Nanobody designs against a Secretion system C-terminal sorting domain-containing protein from Ignavibacteriales

Target sequence: MYAVLDQENAITEIHEDNNKGYNILGVSPVLGLEDAANILPEDYALYQSYPNPFNPSTTIKYSIPNSDIVNIKVFDILGREVAVLLNEYKPAGTYNIEFNASRFASGVYFYQLHSGNFVETKKMVLLK

Starting nanobody, numbered sequentially along the chain: QVQLVESGGGLVQAGGSLRLSCAASGSISNIFSMGWYRQAPGKERELVAAIDVDDYTEYADSVKGRFTISRDNAKNTVYLQMNSLKPEDTAVYYCNFSGFVIRGGDTSVEDYWGKGTPVTVSS

Predicted complex (target, then binder):
Amino acid sequence: MYAVLDQENAITEIHEDNNKGYNILGVSPVLGLEDAANILPEDYALYQSYPNPFNPSTTIKYSIPNSDIVNIKVFDILGREVAVLLNEYKPAGTYNIEFNASRFASGVYFYQLHSGNFVETKKMVLLK
Amino acid sequence: QVQLVESGGGLVQAGGSLRLSCAASGSISNIFSMGWYRQAPGKERELVAAIDVDDYTEYADSVKGRFTISRDNAKNTVYLQMNSLKPEDTAVYYCNFSGFVIRGGDTSVEDYWGKGTPVTVSS
């Protein structure tokens, strides 16, 4: 059982200040109700994709402390949205998602996590 | 309020060089990219060159090896050195700064554009 917490506004206010740019750029082995607090992330997080630079695939790790819709978008250096990697409901937790850029040109890309009031953007570099 | 001011355009003979400058006045937060675009009459505006905050660059294929984008962090200024100019480079050149902005729980890109500086390359 997951609960939606009213902590999202505080996190969003922090990230809406000077750190909502892309430069802001763990897991428990056991899952259960008594273990939920030990494995549930306390905060939203968007991690640096690995590998970076990458060719043609990289893995984006993220955490959400509240069950909600999770949106992950990719933008190019011009700020154009070039992919939507995820736009669906996720229980609170920590996840990995793969970005396969085999059809994209080498260059700078930005990936962005949006869930609740939390938004964070980071950079990845495709080197084919 | 932010204003972008381009300079350095003009008339030049083919094979010549020009250096464009673009200075931003005012404070722009969360900038991720700066660049130069151009628009010839009857054509769509196209990217010429872009540079990010870590100095990673991208160029249109038509200008690679001839044009160099650079910037001065301390002055919020972006430059375009244009060498070996061709009549096909004739266009109005626009400076652009782009930043991420969060509004209403979603992210948008705010673009700041200059008024443009004309470049004419005669044969």

Every structure and every effect on binding described here comes from computational prediction, and none has been measured.

Design 1. The swap I102F, in the nanobody's CDR3, ranks level with the starting design. I102 has no consistent partner, whereas the larger F102 reaches the target's H114 and V119. The nanobody also settles a little differently, bringing its Y56 against the target's K123. New contacts need not add up to a predicted gain, and the starting design remains the parent, the design on which the next swap is made.

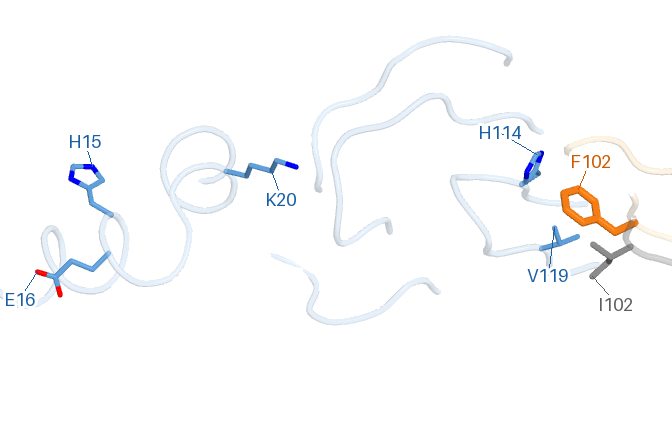
I102F near the target's H15, E16, K20, H114 and V119, with the old side chain gray, the new one orange and target residues blue. The close-ups each come from a single predicted structure, whose polar contacts are dashed; only those that persist from model to model count as bonds in the text.

Design 2. A50G in CDR2 and D106Q in CDR3 together rank far lower than the parent. Beforehand, A50 touches the target's I77 and D106 rests against its H114; afterwards, the nanobody cannot be placed with confidence. Glycine removes a methyl group from a hydrophobic contact and loosens the backbone, while glutamine removes a charge and adds length. Either could be responsible, and both are discarded.

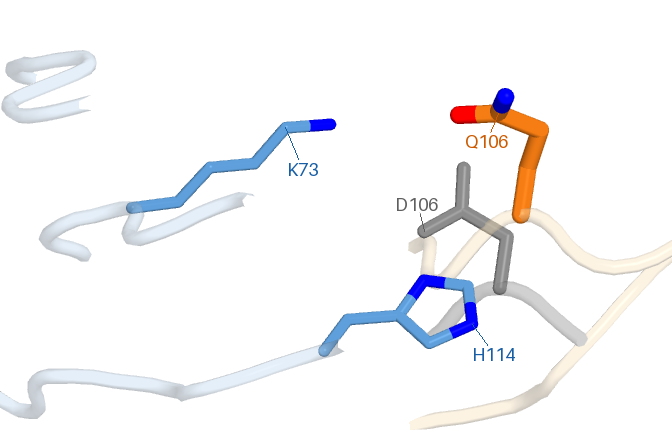
D106Q with the target's K73 and H114.

Design 3. With N30R in CDR1, the design ranks lower. N30 makes no lasting contact with the target, yet a long, positively charged arginine here leaves the binding arrangement uncertain. The contacts do not explain the drop, and the parent keeps N30.

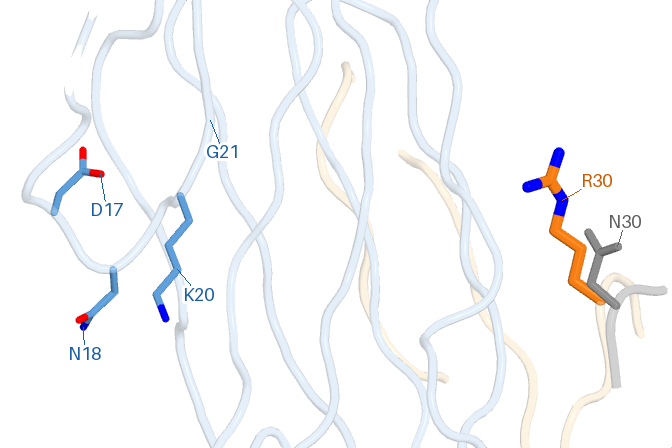
N30R with the target's D17, N18, K20 and G21.

Design 4. N30L, at the same position, ranks far lower. Again there is no established contact to lose and no reliable placement afterwards. Since a charged and a hydrophobic replacement both fare poorly, charge alone is an unlikely cause. Asparagine may help shape CDR1, though that is an inference. The parent is unchanged.

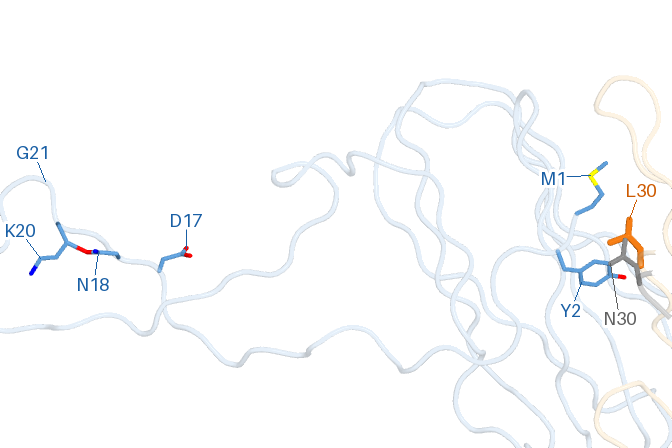
N30L with the target's M1, Y2, D17, N18, K20 and G21.

Design 5. The CDR2 swap D52Q ranks far below the parent. D52 lies against the target's I77 and forms a salt bridge with its K123, while the Q52 design has no dependable docked position. Glutamine can still form hydrogen bonds, but it is neutral and one carbon longer. This suggests that the site needs aspartate's charge, its short reach, or both, and D52 stays.

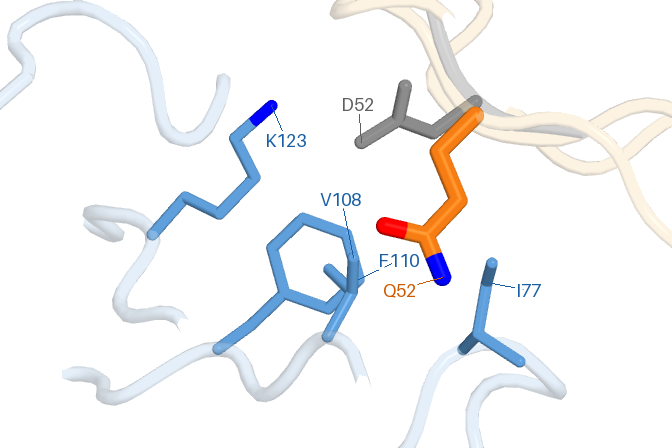
D52Q, laid onto the parent's pose, with the target's I77, V108, F110 and K123.

Design 6. S98R and F100W, both in CDR3, together rank higher. S98 only grazes the target's L78, whereas R98 rests against it. F100 contacts the target's F110 and T121, and W100 keeps these while extending to F75 and G79. Tryptophan's broad ring plausibly covers more of this largely hydrophobic surface, and the carbon chain of arginine can lie along a leucine. The credit cannot be divided between the swaps, and both pass into the new parent.

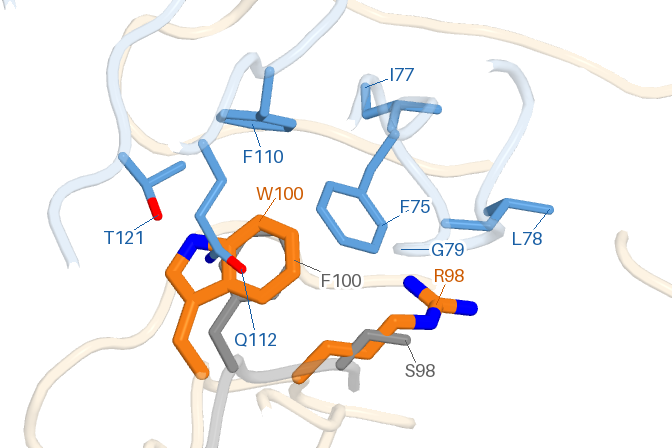
F100W and S98R with the target's F75, I77, L78, G79, F110, Q112 and T121.

Design 7. Combining D54N and Y56W in CDR2 gives a design that ranks far lower. In the parent, D54 forms a salt bridge with the target's K123, and Y56 lies across its V108 and V125. After the swaps, the predicted complex is too uncertain to assign contacts. Asparagine gives up the negative charge, and tryptophan may be too bulky for the tyrosine's place, but these effects are not separated. Neither swap is kept.

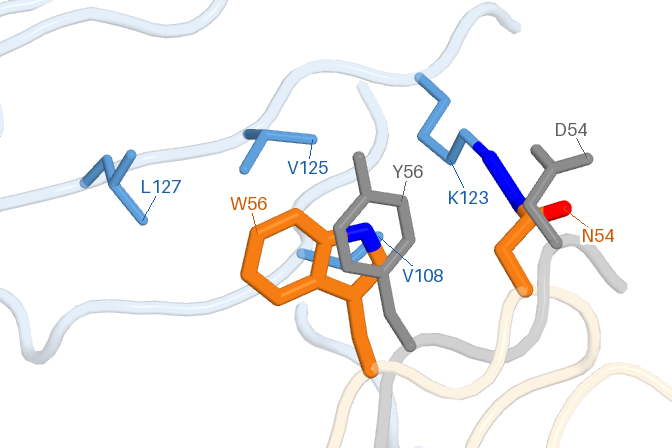
Y56W and D54N with the target's V108, K123, V125 and L127.

Design 8. R98K ranks higher than its parent. Both side chains lean against the target's L78, so the contacts alone do not account for the gain. Lysine retains the positive charge and a long carbon chain, and its smaller tip may be easier to accommodate than arginine's flat guanidinium group. This design becomes the parent.

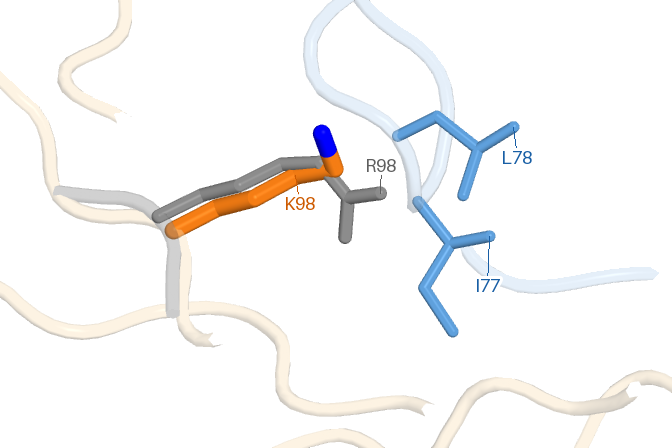
R98K with the target's I77 and L78.

Design 9. The CDR2 pair D52N and Y56I ranks far lower. The parent's D52 touches the target's I77 and pairs with its K123, while Y56 covers its V108 and V125; the new design yields no trustworthy arrangement. Asparagine is close to aspartate in size but uncharged, so the result fits a need for charge at position 52, as D52Q does. Trading a flat ring for branched isoleucine could also contribute. The parent stands.

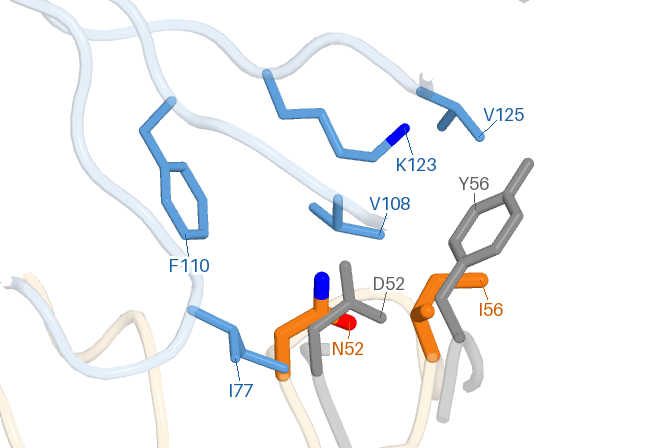
Y56I and D52N with the target's I77, V108, F110, K123 and V125.

Design 10. On its own, D54T ranks lower. The salt bridge from D54 to the target's K123 becomes a hydrogen bond from T54 to the same lysine. The partner is retained while the charge pairing is lost, which suggests that a neutral polar group is an incomplete substitute here. That reading also fits design 7, and D54 is retained.

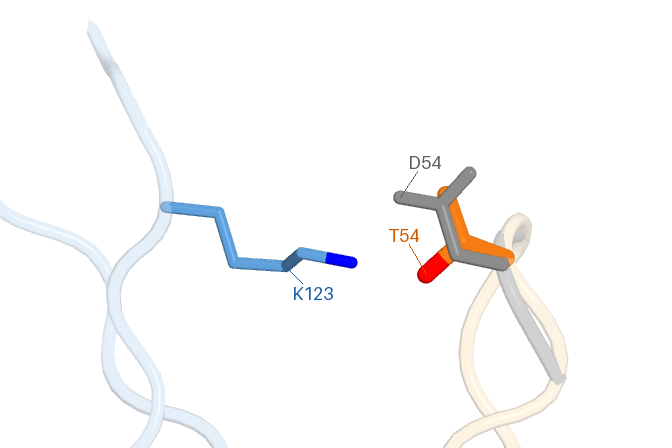
D54T with the target's K123.

Design 11. G105Y, in CDR3, ranks above the parent. G105 offers only a backbone hydrogen bond to the target's H114. Y105 nestles against the target's I69, N71, H114 and S115 and forms hydrogen bonds to the backbone of I69 and G116. The nanobody's G104 now supplies a backbone bond to H114, its T107 reaches the target's F75, and its W100 loses touch with the target's T121. Tyrosine probably suits this site because its ring covers surface that glycine leaves bare while its hydroxyl can engage exposed backbone. Y105 joins the parent.

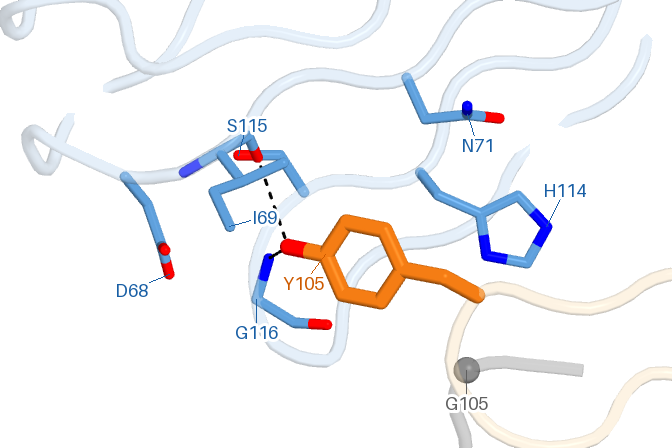
G105Y with the target's D68, I69, N71, H114, S115 and G116.

Design 12. Y105W leaves the ranking essentially unchanged. W105 lies against the same target residues, I69, N71, H114 and S115, and keeps the hydrogen bond to the G116 backbone but not the one to I69. That bond therefore seems dispensable, or is offset by the larger ring. With no gain from the swap, the parent keeps Y105.

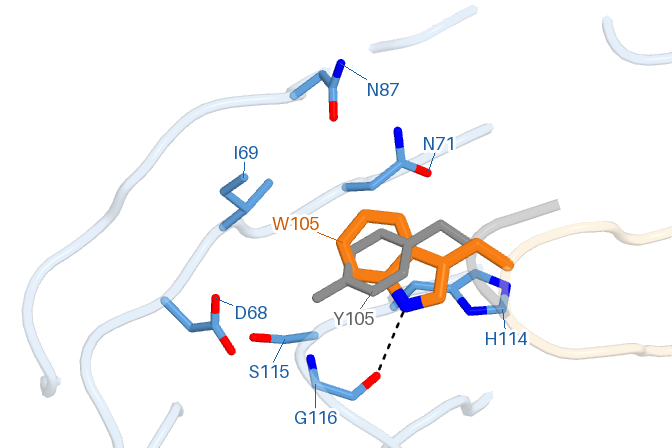
Y105W with the target's D68, I69, N71, N87, H114, S115 and G116.

Design 13. F32L in CDR1 with G104L in CDR3 ranks far lower. F32 sits against the target's L78, G79 and F110, while L32 keeps G79 and F110 but exchanges L78 for I77. G104's backbone bond to the target's H114 disappears, and L104 merely brushes H114 and G116. As the nanobody repositions, W100 regains the target's T121 but loses G79, and Y105 loses its contact with the target's N71 and its bond to I69. The missing aromatic ring or a loop less able to bend without glycine could each explain the drop. Both swaps are dropped.

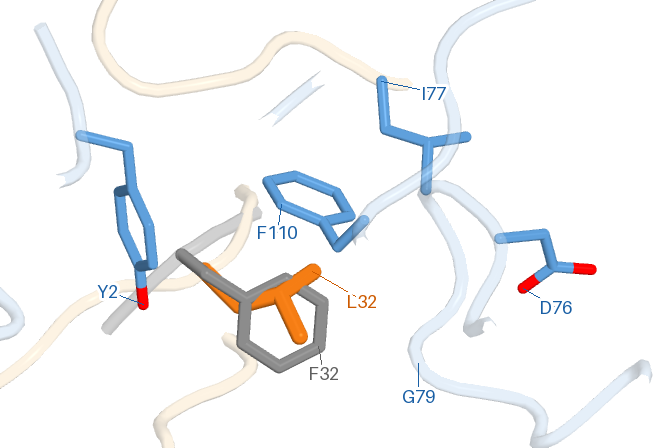
F32L, with the parent laid onto the new pose, beside the target's Y2, D76, I77, G79 and F110.

Design 14. Paired with I102T in CDR3, F32L again ranks far lower. L32 makes the same exchange of the target's L78 for I77, and the smaller, polar T102 gives up the contact that I102 has in this parent with the target's V119. The nanobody's K98 gains a hydrogen bond to the target's L78 backbone, and W100 again trades G79 for T121. Meanwhile, the nanobody's E58 loses its bond to the target's V108 backbone, and G104 loses its bond to H114. The repeated pattern casts suspicion on F32L, although it is never tested alone. The parent is retained.

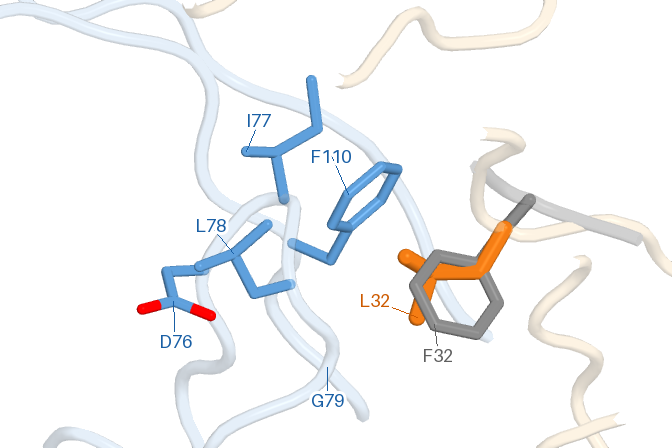
F32L with the target's D76, I77, L78, G79 and F110.

Design 15. F32S and D52K together rank far below the parent. F32's contacts with the target's L78, G79 and F110 and D52's salt bridge to its K123 give way to an unreliable prediction of the complex. Serine offers little hydrophobic surface, and lysine would put a positive charge beside another. Either change could be enough, and neither is carried forward.

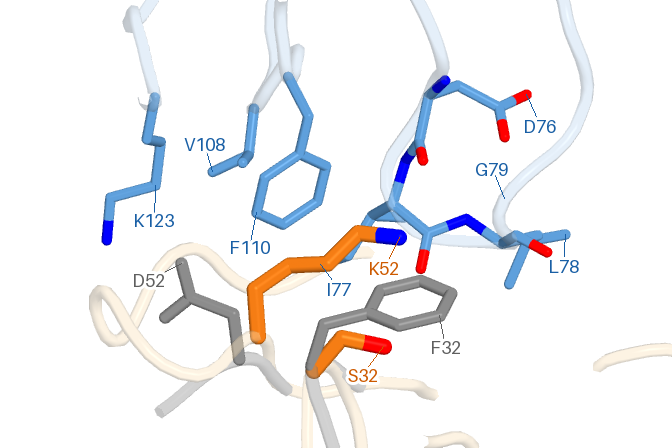
F32S and D52K, laid onto the parent's pose, with the target's D76, I77, L78, G79, V108, F110 and K123.

The best design overall is design 11, which carries S98K, F100W and G105Y. It ranks far higher than the start, and its interface is predicted with confidence.

Final sequence: QVQLVESGGGLVQAGGSLRLSCAASGSISNIFSMGWYRQAPGKERELVAAIDVDDYTEYADSVKGRFTISRDNAKNTVYLQMNSLKPEDTAVYYCNFKGWVIRGYDTSVEDYWGKGTPVTVSS

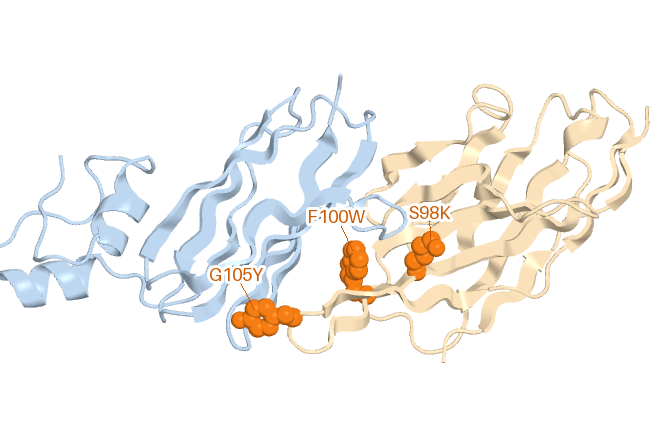
The whole final complex, with the target pale blue, the nanobody pale orange and the side chains that differ from the start as orange spheres.

The predictions favor a binder that covers the target's hydrophobic surface at F75, I77, L78, G79 and F110. The nanobody does this with aromatic rings at F32 and W100 and a long side chain at position 98, where lysine outranks arginine. Its S33, L47, A50, E58, T107 and V109 also contact this region or its edges, though none is tested alone.

On one side, the target's K123 is best served by negative charges at the nanobody's D52 and D54, with Y56 lying over the target's V108 and V125. On the other, the site around the target's I69, N71 and H114 to G116 favors a large aromatic residue at nanobody position 105, with tyrosine and tryptophan about equal.

The predictions argue against removing either of those charges, and against arginine or leucine at N30 despite its lack of steady contacts. Shrinking F32 and replacing A50, Y56 or G104 also call for caution, though that evidence comes only from paired swaps.